Researcher: The target is a DUF4288 domain-containing protein from Bacteroidota, possibly just one domain of it: MTKLPEGMNWYLAKLVYQIVTGEGRHMPQFDIQYRLIRAEDTSWALEKAQILGKMGETSFSNVKNELVRWKFLAVEDISRIASLDDGEQVYGQIVEPGDPGEYVAMTRAKARRILEARAIGE

The starting binder is a nanobody: EVQLVESGGGLVQAGGSLRLFCAASGFTLGDYYIAWLRQAPGKRREWVALIKTDGSTAYADSVKDRFTISRDNAKNTVSLQMNSLKPEDTAIYFCARFTVYDLELWGQGTQVTVSS

Here is the predicted structure of the unmutated complex.
Amino acid sequence: MTKLPEGMNWYLAKLVYQIVTGEGRHMPQFDIQYRLIRAEDTSWALEKAQILGKMGETSFSNVKNELVRWKFLAVEDISRIASLDDGEQVYGQIVEPGDPGEYVAMTRAKARRILEARAIGE
Amino acid sequence: EVQLVESGGGLVQAGGSLRLFCAASGFTLGDYYIAWLRQAPGKRREWVALIKTDGSTAYADSVKDRFTISRDNAKNTVSLQMNSLKPEDTAIYFCARFTVYDLELWGQGTQVTVSS
């Protein structure tokens, strides 16, 4: 882990991009990126996050010669990280899904995949 | 010995235009992302315009269609053309060098004052 200079804080920024392919006939995709930011305060951390978001805009042509673009939408969240130590929380979110039973099932399925992958790769 | 120097600031009436310049020494501007930022008295520093290494540009919503950032690689300068200026554009304007992973380098700033 990189040491933090005196007077600086760590922030976690949530950047959201929309991925647009071709003439927009494709279902839009979204890329959610979490970035660690060093800054003296939250105001500057937010400004740096906005700059980073704009810097991350990119485009390329896919194999069908369609232009694929990452369009920066916003910094959706920014929060100070009090400590980067073992077991410290760096991100939290409360959600209220439309189908809680499906949410629980999906969560358990994702967790099971992690455990199965570790057992195979040990 | 690496530095950025802003110039071109001054007093202008609302509706007027002004062109700022940012000159780099000790490095090639075209190898970096260059941004203009501004800070009005008692307000937070905010980004204004960005030019990327490939020449593409981005603007804050508050200045879009009024301000234009451009780069002159031969002179190793970046400029900010500011049209249709408003009193709320009054600020110290800074140019800054950025990379995706790297240290911020700032100039000393140039004052722009827009009178009613």

How does it sit?

Modeller: Every structure and outcome here is a prediction, with no binding measurements behind it. Numbering runs sequentially along each chain, not by an antibody scheme.

The nanobody lies along a target helix. Its framework residues Leu37, Arg45 and Trp106 surround target Trp44, while its Arg44 meets Ser43. Binder Trp47 rests against target Glu47, Ile51 and Lys54. Further along, binder Tyr33, Leu50, Lys52 and Phe98 gather around target Met55, and binder Glu104 forms a salt bridge with target Lys48.

Researcher: What about threonine 99 to arginine with valine 100 to glycine, in CDR3?

Modeller: This variant is expected to be a stronger binder and becomes the running best. Thr99 only grazes target Met55, and Arg99 makes no lasting contact. Val100 brushes target Leu52, whereas Gly100 brushes Met55. The gains are next door: binder Tyr101 settles against target Leu52 and Met55, and binder Asp102 pairs with target Arg38. Glycine may let the loop bend differently, but the two changes cannot be separated.

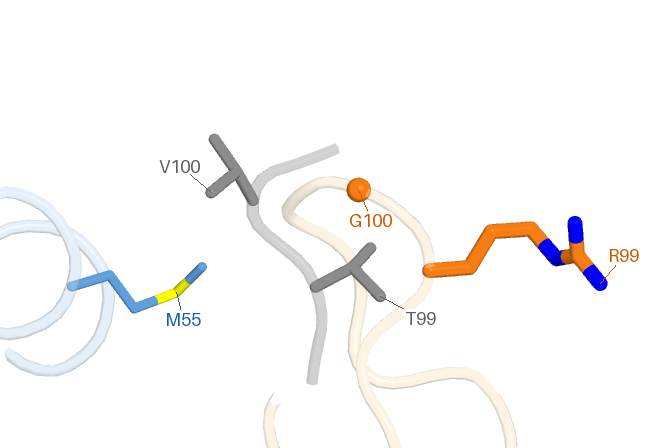
Valine 100 to glycine and threonine 99 to arginine near target Met55, with old side chains gray, new ones orange and target residues blue. Only one of the repeated predictions is pictured each time, with dashes for its possible hydrogen bonds; some don't hold up in repeat predictions, and the text doesn't count them.

Researcher: And phenylalanine 98 to isoleucine, glycine 100 to glutamate and tyrosine 101 to glutamate, all in CDR3?

Modeller: Together they are predicted to be severely damaging, with no reliable placement on the target. In the running best, Phe98 covers target Ile51 and Met55, Gly100 skims Met55, and Tyr101 lies against Arg35, Leu52 and Met55. Trading rings for a smaller side chain and added charge probably suits this greasy patch poorly.

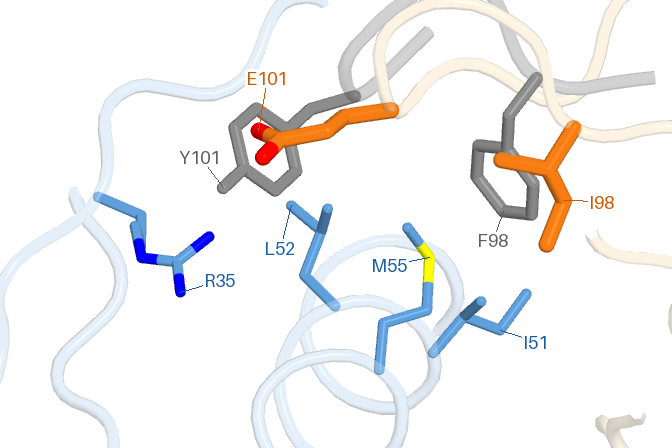
Tyrosine 101 to glutamate and phenylalanine 98 to isoleucine, with target Arg35, Ile51, Leu52 and Met55.

Researcher: What of isoleucine 34 to tryptophan in CDR1, lysine 52 to arginine in CDR2 and phenylalanine 98 to tryptophan?

Modeller: The set is predicted to be advantageous and is carried forward. Position 34 stays off the target. Arg52, like the lysine, hydrogen-bonds to the backbone of target Lys54 and Met55, but swaps a backbone bond to Glu57 for a salt bridge. Trp98 covers target Ile51 and Met55 with a broader ring. Either might outweigh the contacts lost at binder Ala58, Asp102 and Leu103.

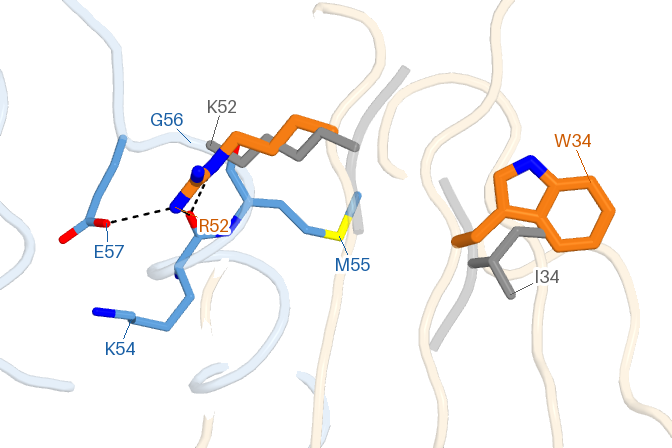
Lysine 52 to arginine and isoleucine 34 to tryptophan, with target Lys54, Met55, Gly56 and Glu57.

Researcher: Suppose we take arginine 52 to lysine, glycine 100 to aspartate and tyrosine 101 to proline?

Modeller: That is expected to be a far weaker binder, and it has no trustworthy bound arrangement. It gives up the arginine paired with target Glu57, the glycine beside Met55 and the ring against Arg35, Leu52 and Met55. Proline may also constrain CDR3 awkwardly.

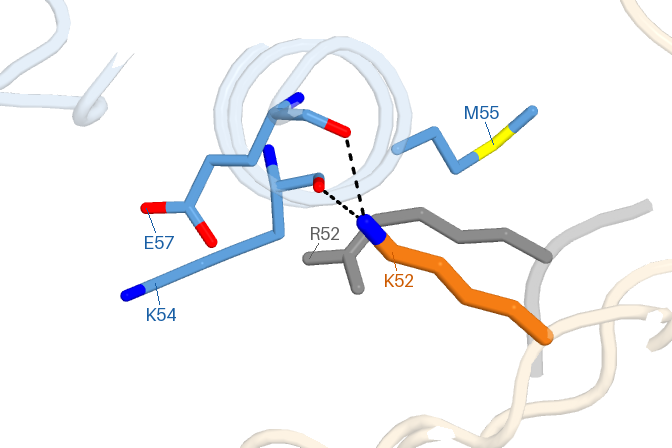
Arginine 52 to lysine, with target Lys54, Met55 and Glu57.

Researcher: How about isoleucine 51 to phenylalanine in CDR2 and glutamate 104 to aspartate in CDR3?

Modeller: The pair is predicted to be advantageous and joins the running best. Neither position holds a steady contact just before or after the change, and binder Tyr101 loses target Met55, so the contacts do not explain the gain.

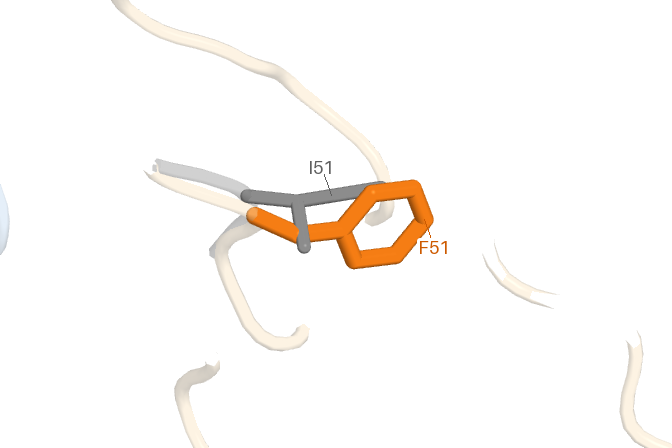
Isoleucine 51 to phenylalanine, with no target residue near enough to draw.

Researcher: And tryptophan 98 to valine with aspartate 102 to tryptophan, in CDR3?

Modeller: These are predicted to be very damaging, leaving the binding position uncertain. Valine probably cannot span target Ile51 and Met55 as Trp98 does, and a neutral tryptophan cannot replace the salt bridge from Asp102 to target Arg38.

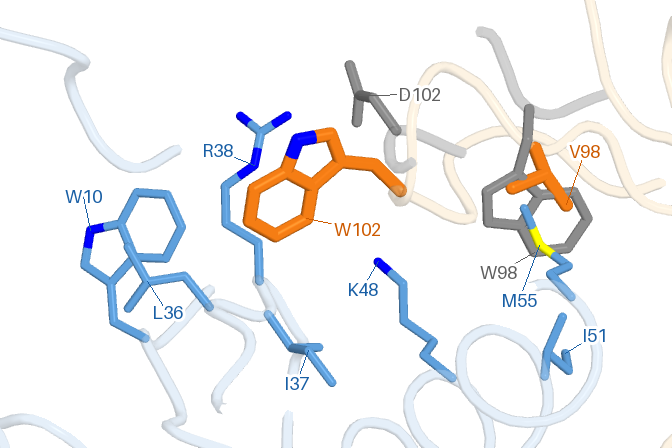
Tryptophan 98 to valine and aspartate 102 to tryptophan, with target residues including Arg38, Lys48, Ile51 and Met55.

Researcher: What does glycine 30 to serine do in CDR1?

Modeller: It is expected to give a much weaker binder. Neither residue engages the target, yet binder Arg45 loses a salt bridge to target Glu40, and binder Leu103 leaves target Lys48. The loop may need a backbone shape that glycine adopts more easily, though that is an inference.

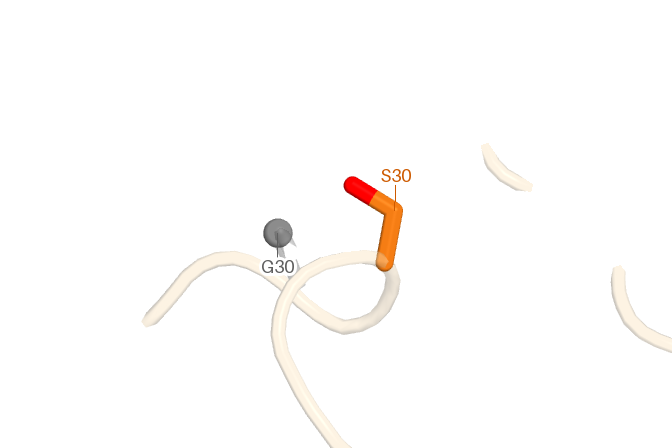
Glycine 30 to serine, with no target residue near enough to draw.

Researcher: What about tryptophan 98 to serine with leucine 103 to valine, in CDR3?

Modeller: A far weaker binder is expected, with no dependable docking. Trp98 shields target Ile51 and Met55, and Leu103 leans on Lys48. Both replacements are smaller, and polar serine would probably leave the hydrophobic patch exposed.

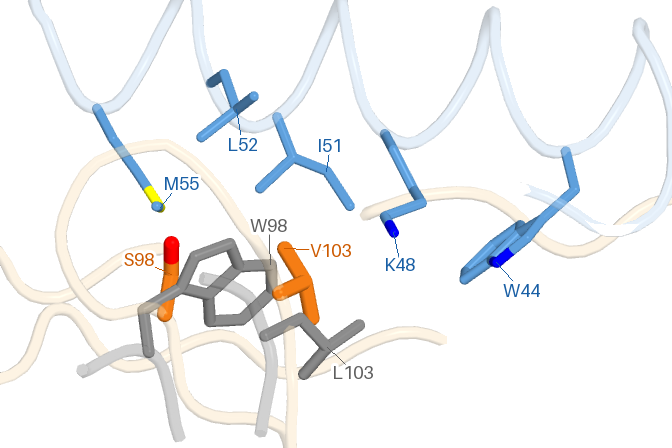
Tryptophan 98 to serine and leucine 103 to valine, with target Trp44, Lys48, Ile51, Leu52 and Met55.

Researcher: And tyrosine 33 to valine, in CDR1?

Modeller: That is predicted to be damaging. Valine still touches target Met55, but the neighbours rearrange. Binder Leu50 leaves target Lys54 and Met55 for Ile51, and binder Arg45 loses Glu40. New contacts from binder Trp98 to Leu52 and Asp102 to Lys48 apparently do not compensate.

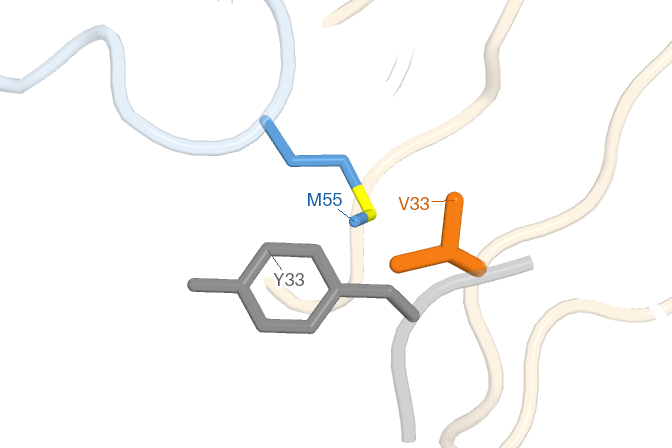
Tyrosine 33 to valine, with target Met55.

Researcher: How do arginine 52 to lysine, tryptophan 98 to isoleucine and tyrosine 101 to lysine fare?

Modeller: The variant is expected to be a weaker binder. Lys52 keeps the salt bridge to target Glu57 but no longer rests on Met55. Ile98 holds Met55 and loses Ile51. Lys101 still reaches target Leu52, but puts a positive charge near Arg35, where the tyrosine lay. Thinner packing and repulsion plausibly outweigh gains elsewhere, such as binder Asp102 pairing with target Lys48.

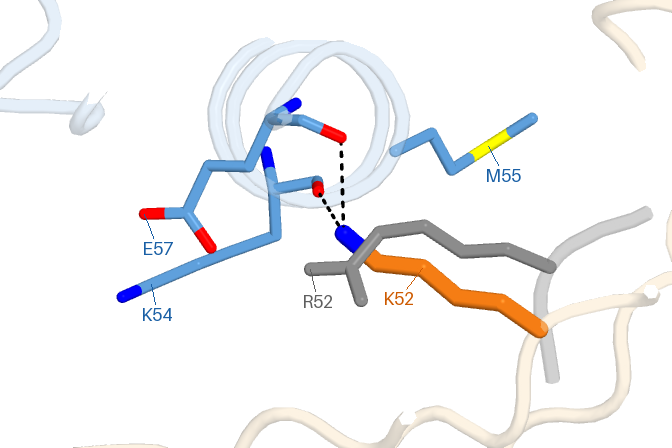
Arginine 52 to lysine, with target Lys54, Met55 and Glu57.

Researcher: What about tyrosine 33 to isoleucine with tryptophan 98 to lysine?

Modeller: This is predicted to be highly damaging, and no convincing complex emerges. Both rings sit against target Met55, with Trp98 also on Ile51. Burying a charged lysine there would probably be costly, though the change at 33 may contribute.

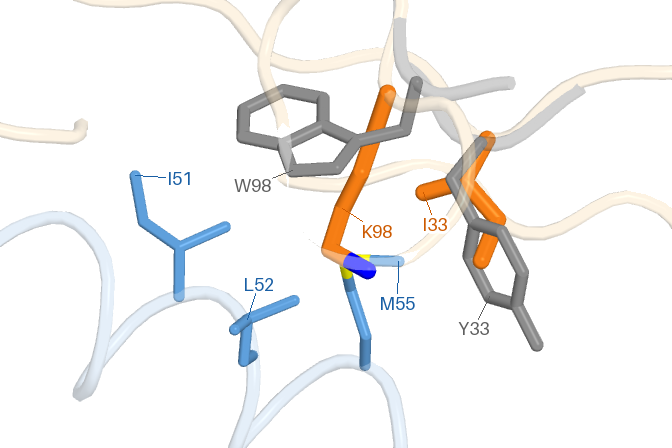
Tryptophan 98 to lysine and tyrosine 33 to isoleucine, laid onto the earlier design's pose, with target Ile51, Leu52 and Met55.

Researcher: And tyrosine 33 to glycine?

Modeller: It is expected to be a stronger binder and becomes the running best. Position 33 gives up target Met55, while binder Trp98 extends onto Leu52. Binder Asp102 switches from target Arg38 to Lys48, Tyr101 leaves Arg35, and Arg45 loses Glu40. Valine also brings the Leu52 contact, but displaces binder Leu50. Removing the side chain entirely may make room without that disturbance.

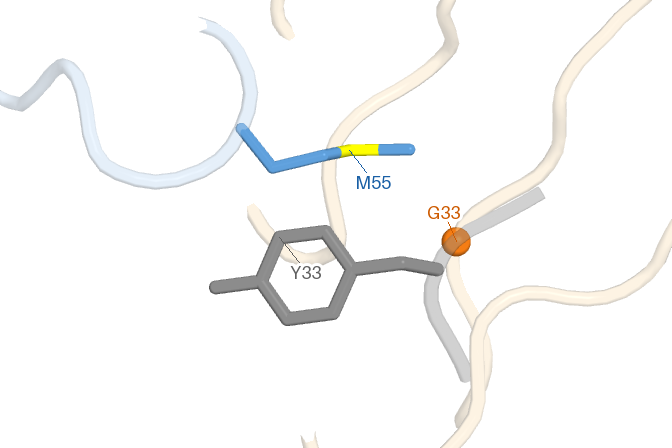
Tyrosine 33 to glycine, with target Met55.

Researcher: What of glycine 33 to asparagine, arginine 52 to lysine and tryptophan 98 to phenylalanine?

Modeller: The combination is predicted to be damaging. Asn33 gains target Met55, Phe98 keeps Ile51, Leu52 and Met55, and binder Tyr101 regains Arg35 and Met55. Binder Asp102 returns from Lys48 to Arg38. Lys52, however, bonds to the backbone of target Glu57 without the salt bridge, which may matter more than the added packing.

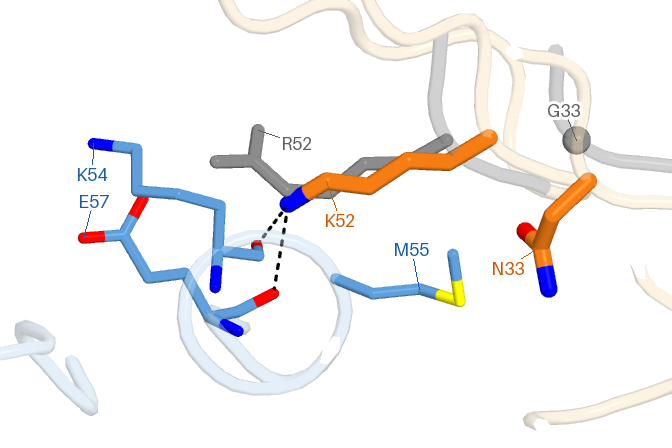
Arginine 52 to lysine and glycine 33 to asparagine, with target Lys54, Met55 and Glu57.

Researcher: And arginine 52 to lysine and tryptophan 98 to phenylalanine, with alanine 58 to serine in CDR2?

Modeller: A much weaker binder is expected. Lys52 lacks the salt bridge to target Glu57, and Phe98 falls short of Leu52. Ala58 only skims target Lys54, and serine adds just a glancing touch on Glu57.

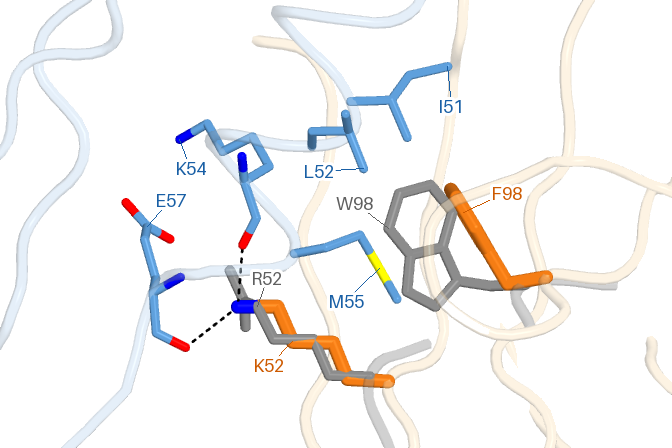
Arginine 52 to lysine and tryptophan 98 to phenylalanine, with target Ile51, Leu52, Lys54, Met55 and Glu57.

Researcher: How about leucine 50 to tryptophan in CDR2 with tryptophan 98 to aspartate?

Modeller: They are predicted to be severely damaging. Trp50 keeps target Met55 but loses Lys54, and Asp98 abandons the hydrophobic patch. The nanobody shifts, breaking the backbone hydrogen bond from its Trp47 to target Glu47 and the polar links from its Arg52 to Lys54 and Glu57. A ring at 50 apparently cannot stand in for one at 98.

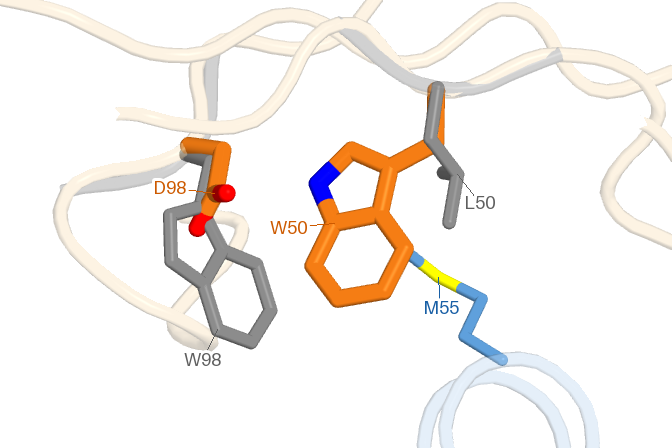
Leucine 50 to tryptophan and tryptophan 98 to aspartate, with the old binder laid onto the new pose, beside target Met55.

Researcher: What about just arginine 52 to lysine and tryptophan 98 to phenylalanine?

Modeller: That is expected to be a far weaker binder. The salt bridge to target Glu57 goes, position 98 loses Leu52, and binder Leu50 slips off Lys54. So the earlier drop needs no serine at 58 to explain it, while asparagine at 33 seems to soften it. The pair matters, though their separate shares are unknown.

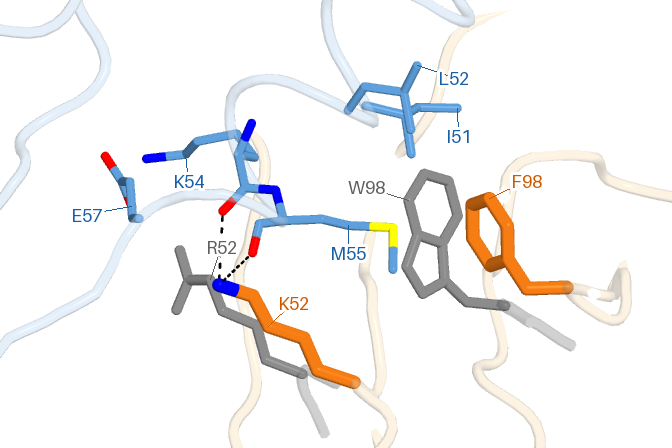
Arginine 52 to lysine and tryptophan 98 to phenylalanine, with target Ile51, Leu52, Lys54, Met55 and Glu57.

Researcher: Which design is best overall?

Modeller: The variant that introduces Gly33, which also carries Trp34, Phe51, Arg52, Trp98, Arg99, Gly100 and Asp104. It is expected to be a far stronger binder than the start, and its interface is modelled with confidence. Its sequence is: EVQLVESGGGLVQAGGSLRLFCAASGFTLGDYGWAWLRQAPGKRREWVALFRTDGSTAYADSVKDRFTISRDNAKNTVSLQMNSLKPEDTAIYFCARWRGYDLDLWGQGTQVTVSS

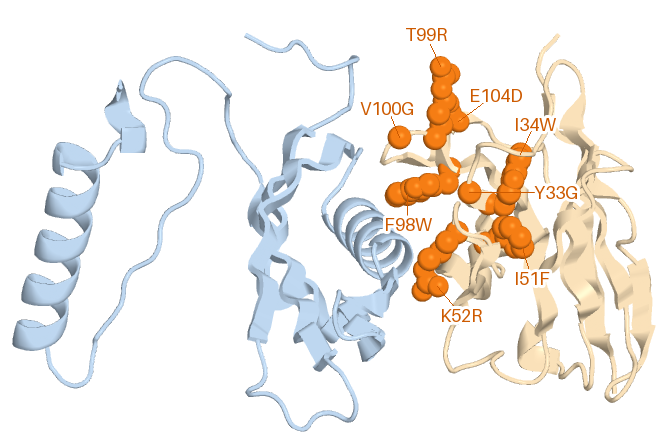
The whole final complex, with the target pale blue, the binder pale orange and side chains that differ from the start as orange spheres.

Researcher: What does this target want from a binder?

Modeller: The predictions favor broad hydrophobic cover over target Ile51, Leu52 and Met55, supplied by binder Trp98 with Leu50 and Tyr101 alongside. At the edges, they favor complementary charges: binder Arg52 facing target Glu57, and binder Asp102 facing Lys48. Binder Leu37, Arg45 and Trp106 enclose target Trp44, while Arg44 and Trp47 hydrogen-bond to the helix, although none of these five is varied.

Glycine is favored at binder positions 30 and 33, and every variant replacing Gly100 also fares badly, albeit with other changes. The predictions discourage small or charged side chains at 98, losing the ring at 101, and combining lysine at 52 with phenylalanine at 98.